The target is a DUF86 domain-containing protein from Sphingobacteriaceae.

Target sequence: MRNDTLNDKTRLLHILEAISEIESYIITVDHSTFLDSSLVRNATLMQIQVIGEAVSHLSESLKSQSPEAEWRQIRSTRNIIAHQYFGIDFEIVWDIASVKLPIFKNQVQHILATSFNEPF

Starting binder: QPSPEFRILLRAMRRLQPPLVLYEEEDEAGDDEAESAASLEAMFDLLFAMLDDARDNITPEEYAFVLDWIRARRARFRARRAARQ

Predicted complex (target, then binder):
């Protein structure tokens, strides 16, 4: 019934894939170029939503063992679209993509290396 | 060779496939089923917007493929949700 360790590992790997995708979108653009590209903005936001959903499905055991990771902050990103009646604030999207996710990526990689013995 | 725009679309579409979608159905009683459903609906709206943004840089065949995929997937999601009510 409960295979949280295997499911958690798969979810963490999916999170890394989504972060890598975002990095590929923004690697060569600055803030203003990002804001001007509707496809890049929406693709970035889509991957952020995926990350937030994946975090919501991680086990509480994993989250309690790794309290340094910003689980709550990242999970709350899944509601960015749903709560933006007058439009999406792409300044927040840029901040998540360019600042918060690189930090979170390092935290996820550390968990995979220490708790799941995964090289990256 | 598919365009960069089509590859972005394909990768976004893959994120809306199992296990993510199937896992959400199993977790309906957890963290506010209505909020999770709204988030997933918003992701389909984003995919439609991305498809529209990419239109000039993909073929009509690629456009039709993605459009049909989004419609079918959203319909499947909505049908599963309705069946649980």
């Amino acid at each position: 019934m409960r295979n949280d360790t295997l499911n958690d590992k798969t979810r963490l790997l999916h999170i890394l894939e989504a972060i890598s995708e975002i990095e590929s979108y923004i690697i060569t653009v600055d803030h203003s170029t990002f804001l001007d590209s509707s496809l890049v903005r929406n693709a970035t936001l889509m991957q952020i939503q995926v990350i937030g959903e994946a975090v919501s499905h991680l086990s509480e055991s994993l989250k309690s063992q790794s309290p340094e990771a910003e689980w709550r902050q990242i999970r709350s990103t899944r509601n960015i679209i749903a709560h933006q009646y007058f439009g999406i604030d792409f300044e927040i999207v840029w901040d998540i993509a360019s600042v918060k996710l690189p930090i979170f990526k390092n935290q996820v990689q550390h968990i995979l290396a220490t708790s799941f013995n995964e090289p990256f | 060779q598919p365009s960069p725009e089509f590859r972005i679309l394909l990768r976004a579409m893959r994120r809306l496939q199992p296990p993510l979608v199937l896992y959400e159905e199993e977790d309906e009683a957890g963290d506010d089923e209505a909020e999770s459903a709204a988030s997933l609906e918003a992701m389909f709206d984003l995919l439609f917007a991305m498809l529209d943004d990419a239109r000039d840089n993909i073929t009509p065949e690629e456009y039709a493929f993605v459009l049909d995929w989004i419609r079918a997937r959203r319909a499947r999601f909505r049908a599963r949700r309705a069946a649980r009510q």

Every structure here is predicted, and the effect of each change is judged from a computed score for the interface, with nothing measured.

## Mutant 1: D53N

Asp53, on the binder's second helix, sits against the target's Ser38 and Leu39 and hydrogen-bonds to Ser38, Asn42 and the Leu39 backbone. With D53N the modelled interaction gets stronger, and this mutant becomes the working design.

Asn53 keeps the packing but hydrogen-bonds only to Asn42. Further off, binder Glu26 gains a salt bridge to target Arg11 and contact with target His57. A neutral amide may be cheaper to shield from water than a carboxylate.

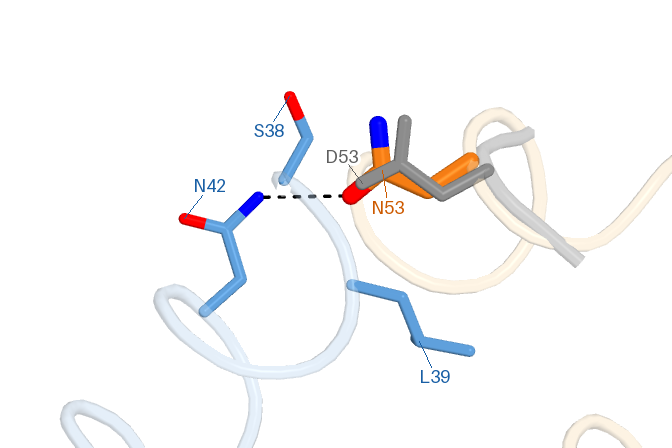
D53N beside target Ser38, Leu39 and Asn42, with the old side chain gray, the new one orange and target residues blue. These views use one predicted model apiece and draw its polar contacts as dashes; the text goes by what most predictions agree on, which may be fewer bonds.

## Mutant 2: E35L+M43F

Both swaps are on helix 2, where Glu35 forms salt bridges with target Arg75 and Arg78, and Met43 lies among target Met46, Gln49, Val50 and Glu53. The pair is far inferior by the score and is dropped.

The binder can no longer be placed reliably, so its new contacts are unknown. A rigid ring may fit poorly where methionine can bend, though neither swap is tested alone.

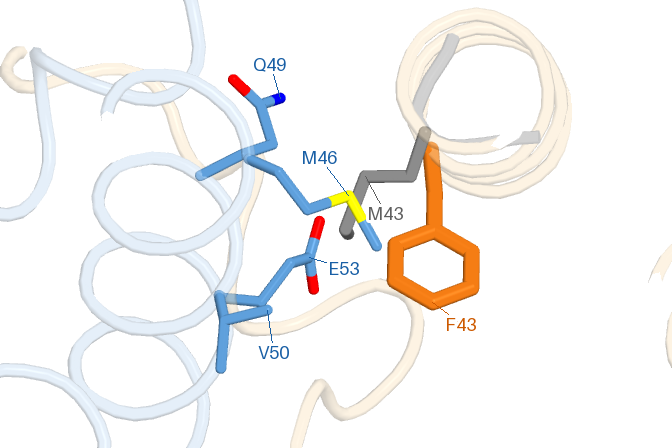
M43F laid onto the earlier pose, with target Met46, Gln49, Val50 and Glu53.

## Mutant 3: R15H+D32E

Arg15, on helix 1, touches target Glu17, Gln47 and Val50, with a salt bridge to Glu17 and hydrogen bonds to Gln47 and the Glu17 backbone. Asp32, on helix 2, has no lasting partner. Together the swaps are predicted to be helpful, and both join the working design.

His15 retains the Gln47 hydrogen bond and Val50 contact, while Glu32 forms a salt bridge with target Arg78. The compact ring, the longer acid's reach, or both could be responsible.

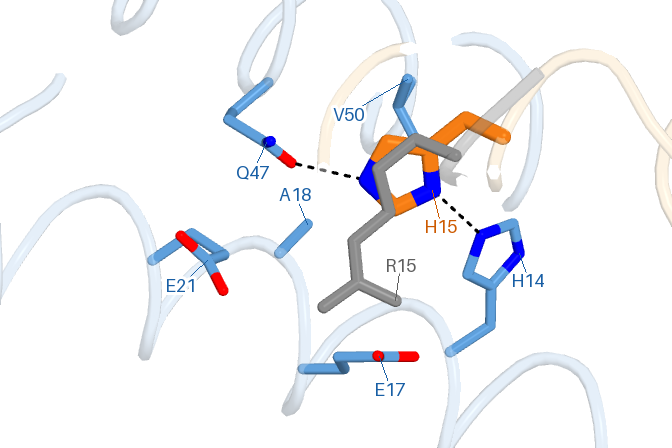
R15H among target residues including Glu17, Gln47 and Val50.

## Mutant 4: A12L+A42T

Ala12 on helix 1 rests against target Met46, and Ala42 on helix 2 against target Ile81. Enlarging both makes the modelled interaction weaker, so the working design stands.

Leu12 reaches target Ala43, Met46 and Gln47, while Thr42 only grazes target Gln49 and Ala82. Binder Asn53 trades its packing and its bond to target Asn42 for a hydrogen bond to target Ser38. Added bulk may nudge the helices out of position, but the blame cannot be divided.

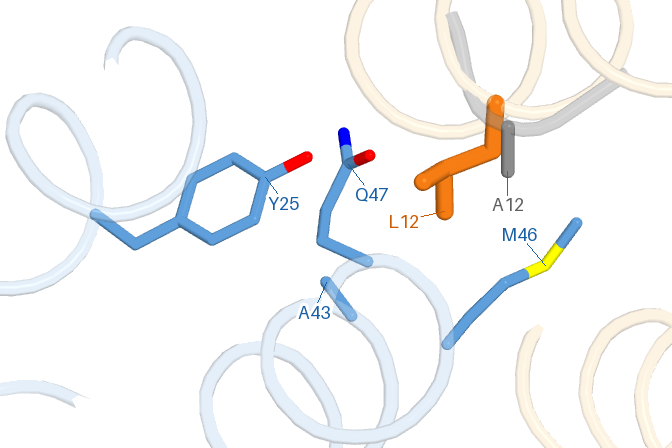
A12L with target Tyr25, Ala43, Met46 and Gln47.

## Mutant 5: L22E+E35W

Leu22 on helix 1 makes no consistent contact, and binder Glu35 pairs with target Arg75 and Arg78. This mutant is inferior by the score and is set aside.

Glu22 finds no partner, and Trp35 settles on target Glu53. The pose shifts: binder Ser36 loses its hydrogen bond to Glu53, and binder Met43 leaves target Val50 and Glu53. Accommodating the large indole may be what displaces helix 2.

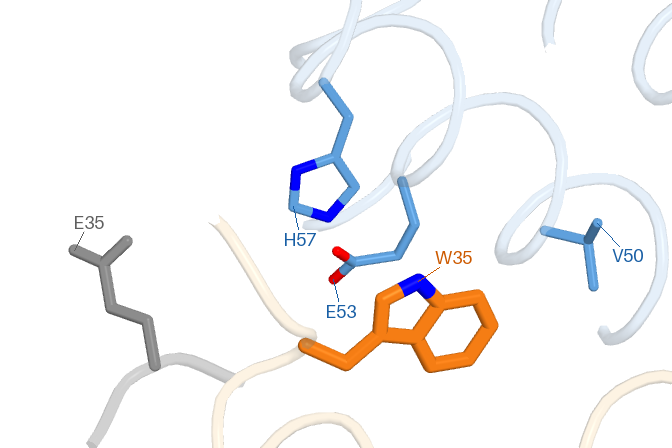
E35W with target Val50, Glu53 and His57, the old binder laid onto the new pose.

## Mutant 6: S39Q+M43Y

On helix 2, Ser39 hydrogen-bonds to target Glu53, and Met43 nestles against target Met46, Gln49, Val50 and Glu53. The swaps are predicted to be very harmful, and neither is kept.

No trustworthy pose emerges. As in mutant 2, an aromatic ring at binder position 43 is a suspect, although lengthening Ser39 could also crowd the interface.

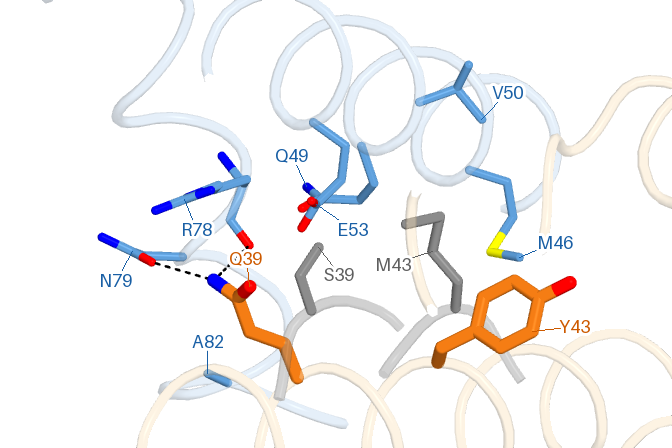
S39Q+M43Y with target residues including Met46, Gln49, Val50, Glu53 and Arg78.

## Mutant 7: L20E+Y23H+M50L

On helix 1, Leu20 touches target His14 and Tyr23 has no regular partner. Met50, on helix 2, spans target Leu39, Asn42, Ala43 and Met46. The modelled interaction gets much weaker, and the swaps are discarded.

Neither Glu20 nor His23 holds a contact, and Leu50 reaches only Asn42 and Ala43. Branched, shorter leucine seems unable to cover the same patch as methionine, but losing the His14 contact may matter too.

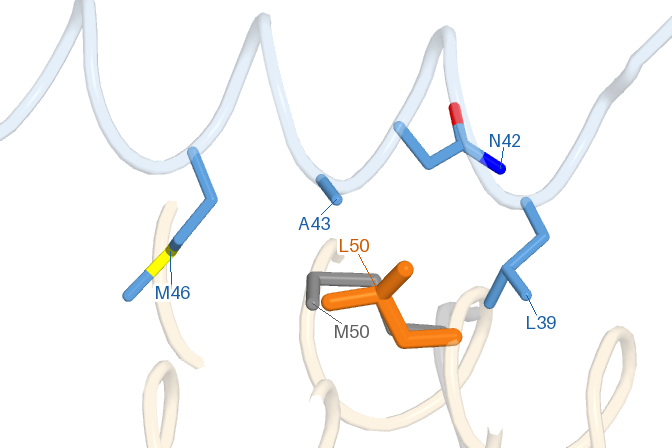
M50L against target Leu39, Asn42, Ala43 and Met46.

## Mutant 8: H15P+E26S+N53D

Binder His15 hydrogen-bonds to target Gln47 and touches Val50, while Glu26, in the binder's loop, hydrogen-bonds to target His57. Binder Asn53 meets target Ser38, Leu39 and Asn42. By the score this mutant is far inferior, leaving the working design unchanged.

Pro15 keeps only Val50, Ser26 just brushes His57, and Asp53 is left with a hydrogen bond to Ser38. Reversing the first swap probably costs something, and proline, lacking a backbone NH, may also distort helix 1.

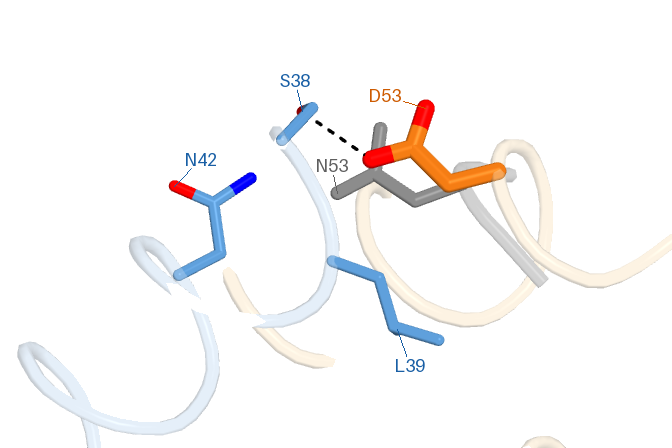
N53D beside target Ser38, Leu39 and Asn42.

## Mutant 9: D31E

Asp31, on helix 2, has no persistent contact with the target in the working design. D31E is predicted to be harmless but brings no gain, and is not adopted.

Glu31 is equally unengaged. Keeping the charge at a position with no partner presumably changes little.

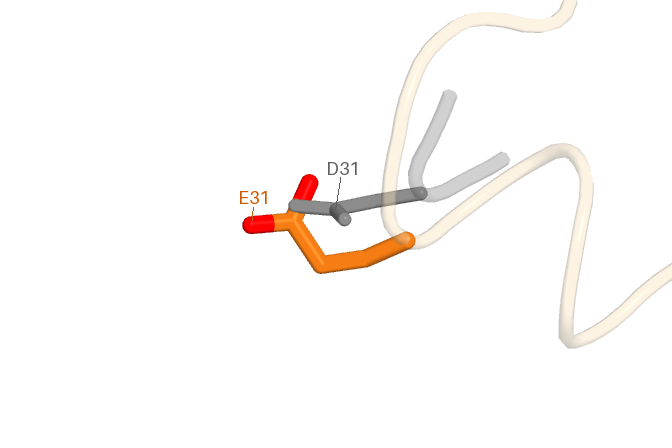
D31E, with no target residue near enough to draw.

## Mutant 10: L22M+M43I+A54V

Binder Leu22 has no settled contact, Met43 sits on target Met46, Gln49, Val50 and Glu53, and Ala54 on helix 2 skims target Leu39. The modelled interaction stays about as strong, and the working design is retained.

Met22 remains free, Ile43 keeps all but Glu53, and Val54 makes fuller contact with Leu39. Binder Leu16 and Met50 lose target Met46. Position 43 appears to accept another aliphatic side chain, although gains and losses could be cancelling.

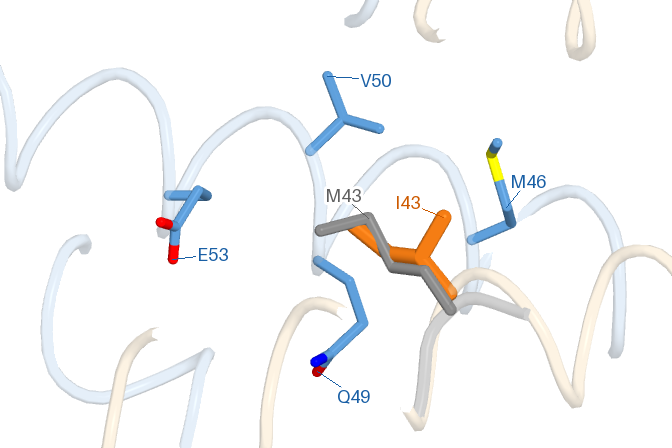
M43I with target Met46, Gln49, Val50 and Glu53.

## Mutant 11: E26L+S36T+A42T

The binder's loop residue Glu26 hydrogen-bonds to target His57. On helix 2, Ser36 hydrogen-bonds to target Glu53, and Ala42 touches target Ile81. The combination is superior by the score and becomes the working design.

Leu26 has no stable partner, but Thr36 lies against Glu53 and hydrogen-bonds to both it and His57. Thr42 contacts target Gln49 as well as Ile81, and binder Pro18 and Leu22 pick up target His14 and His57, respectively. Threonine plausibly adds packing while offering a hydroxyl, though no swap is isolated. A42T also appears in mutant 4, which makes A12L the likelier problem there.

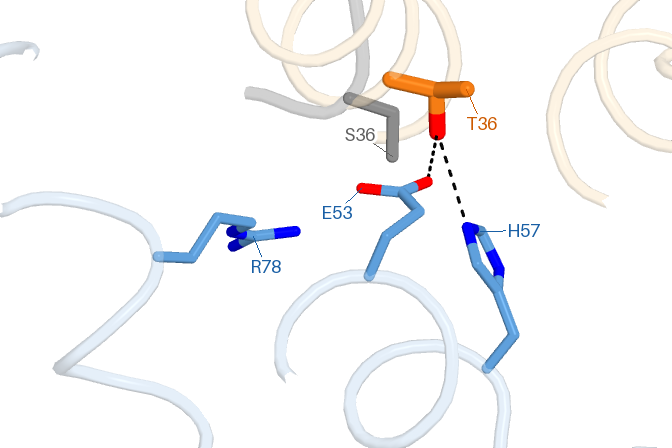
S36T with target Glu53, His57 and Arg78.

## Mutant 12: R11Y+M50F

Arg11, on the binder's helix 1, forms a salt bridge with target Glu21, and binder Met50 covers target Leu39, Asn42, Ala43 and Met46. Making both aromatic is predicted to be severely harmful, so the mutant is dropped.

The pose is too uncertain for contacts to be read. Phenylalanine may be too wide and stiff for the methionine's site, but a contribution from Tyr11 cannot be excluded.

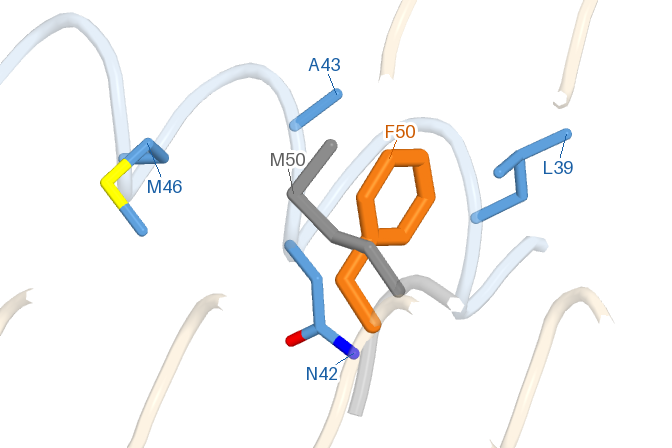
M50F with target Leu39, Asn42, Ala43 and Met46.

## Mutant 13: R11M+N53Q+A54I

Binder Arg11 pairs with target Glu21. Binder Asn53 touches target Ser38 and Leu39 and hydrogen-bonds to Asn42, while its neighbor Ala54 scarcely reaches Leu39. The mutant is roughly level by the score and is not carried forward.

Met11 still lies against Glu21, Gln53 hydrogen-bonds to Asn42 and the Leu39 backbone, and Ile54 leans on Leu39. This suggests that the Glu21 salt bridge is dispensable and that either neutral amide serves at position 53.

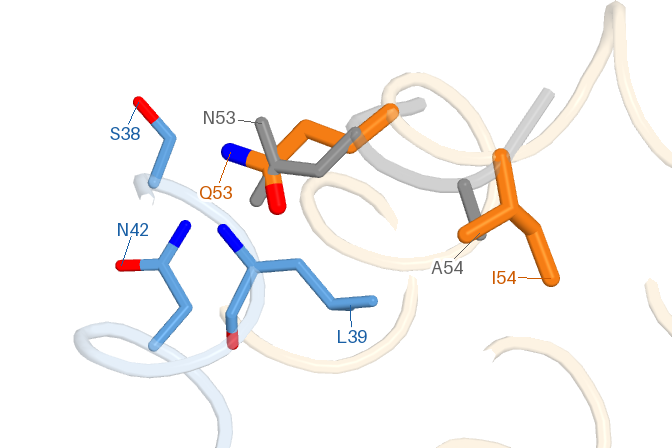
N53Q+A54I beside target Ser38, Leu39 and Asn42.

## Mutant 14: E5I+I8R+M50Q

Glu5 and Ile8 on helix 1 and Met50 on helix 2 all meet target Leu39. Ile8 also touches target Tyr25, and Met50 extends over target Asn42, Ala43 and Met46. With these swaps the modelled interaction becomes far weaker, and none is kept.

There is no dependable pose to inspect. A likely cause is placing a charge and a polar amide against a largely nonpolar patch, though their separate effects are unknown.

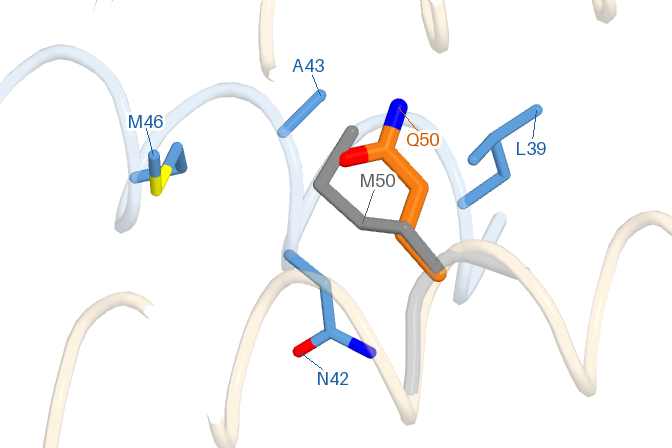
M50Q laid onto the earlier pose, with target Leu39, Asn42, Ala43 and Met46.

## Mutant 15: L16W

Leu16, on helix 1, rests on target Met46. The swap is predicted to be harmful, and leucine stays.

Trp16 still touches Met46, but binder Thr36 loses its hold on target Glu53, and binder Thr42 parts from target Gln49. The bulky ring probably changes how the neighboring helix sits on the target.

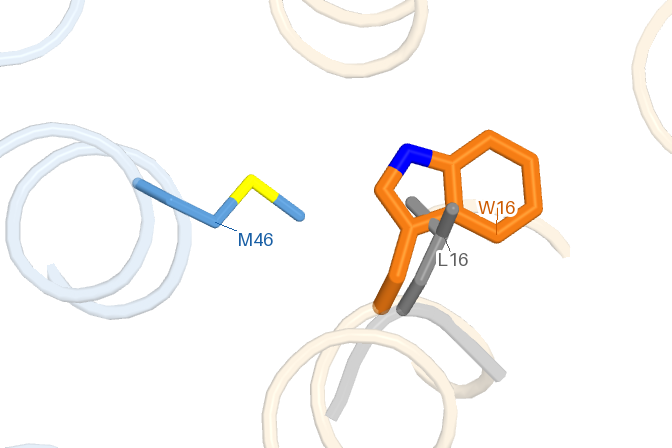
L16W next to target Met46.

## Mutant 16: I8L+E35R+T42L

Binder Ile8 contacts target Tyr25 and Leu39, binder Glu35 forms a salt bridge with target Arg78, and binder Thr42 meets target Gln49 and Ile81. The modelled interaction is essentially unchanged, so the working design remains.

Leu8 keeps Tyr25 and exchanges Leu39 for target Ala43, while Leu42 preserves threonine's contacts. Arg35 brings a like charge close to Arg78, which suggests that the salt bridge contributes little, unless the other swaps compensate.

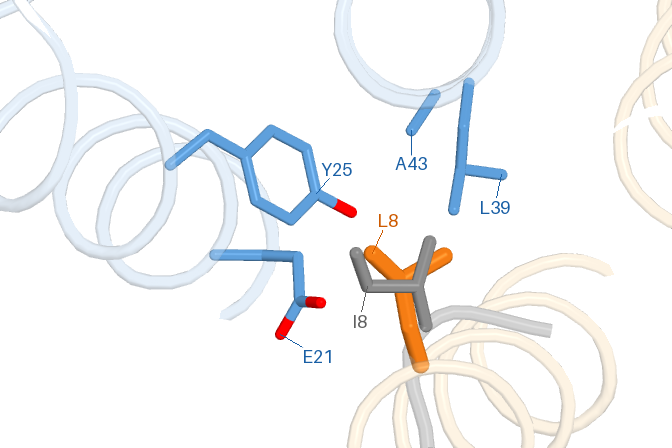
I8L with target Glu21, Tyr25, Leu39 and Ala43.

## The final design

The best design is mutant 11, carrying R15H+E26L+D32E+S36T+A42T+D53N. It is far superior to the start by the score, and its interface is predicted with confidence.

Final binder: QPSPEFRILLRAMRHLQPPLVLYEELDEAGDEEAETAASLETMFDLLFAMLDNARDNITPEEYAFVLDWIRARRARFRARRAARQ

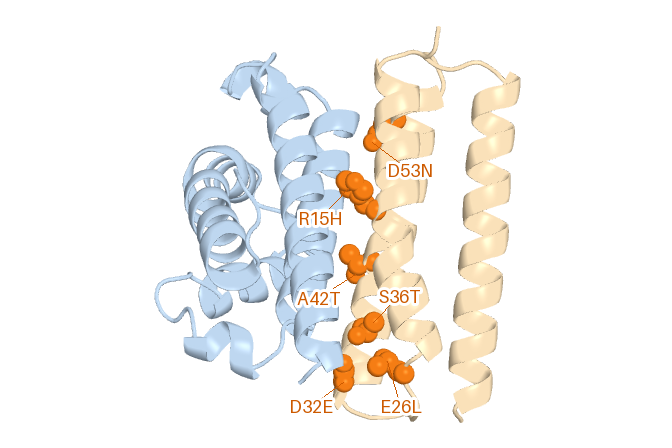
The final complex, with the target pale blue, the binder pale orange and side chains that differ from the start as orange spheres.

## What the target wants

The predictions favor a nonpolar core on helix 2: binder Met43, Leu46 and Met50, laid along target Leu39, Met46, Val50 and Ile81. Helix 1 supports it with Ile8 and Leu16. Methionine is the safest choice at binder position 50, since every mutant replacing it fares much worse, albeit always with other swaps. Positions 8 and 43 appear to accept similar aliphatic residues, and Leu46 is untested.

Around this core, the predictions favor neutral hydrogen-bonding groups: an amide at binder position 53 for target Asn42, histidine at 15 for target Gln47, and small hydroxyl side chains at 36 and 39 for target Glu53. Of these, only Asn53 is shown to help on its own. Threonine or leucine at binder position 42 suits target Gln49 and Ile81, while the salt bridges from binder positions 11 and 35 look optional.

The clearest thing to avoid is tryptophan at binder position 16. Combined swaps also argue against aromatics at 35, 43 or 50, extra bulk at 12, proline at 15, and polar or charged residues at 8 and 50.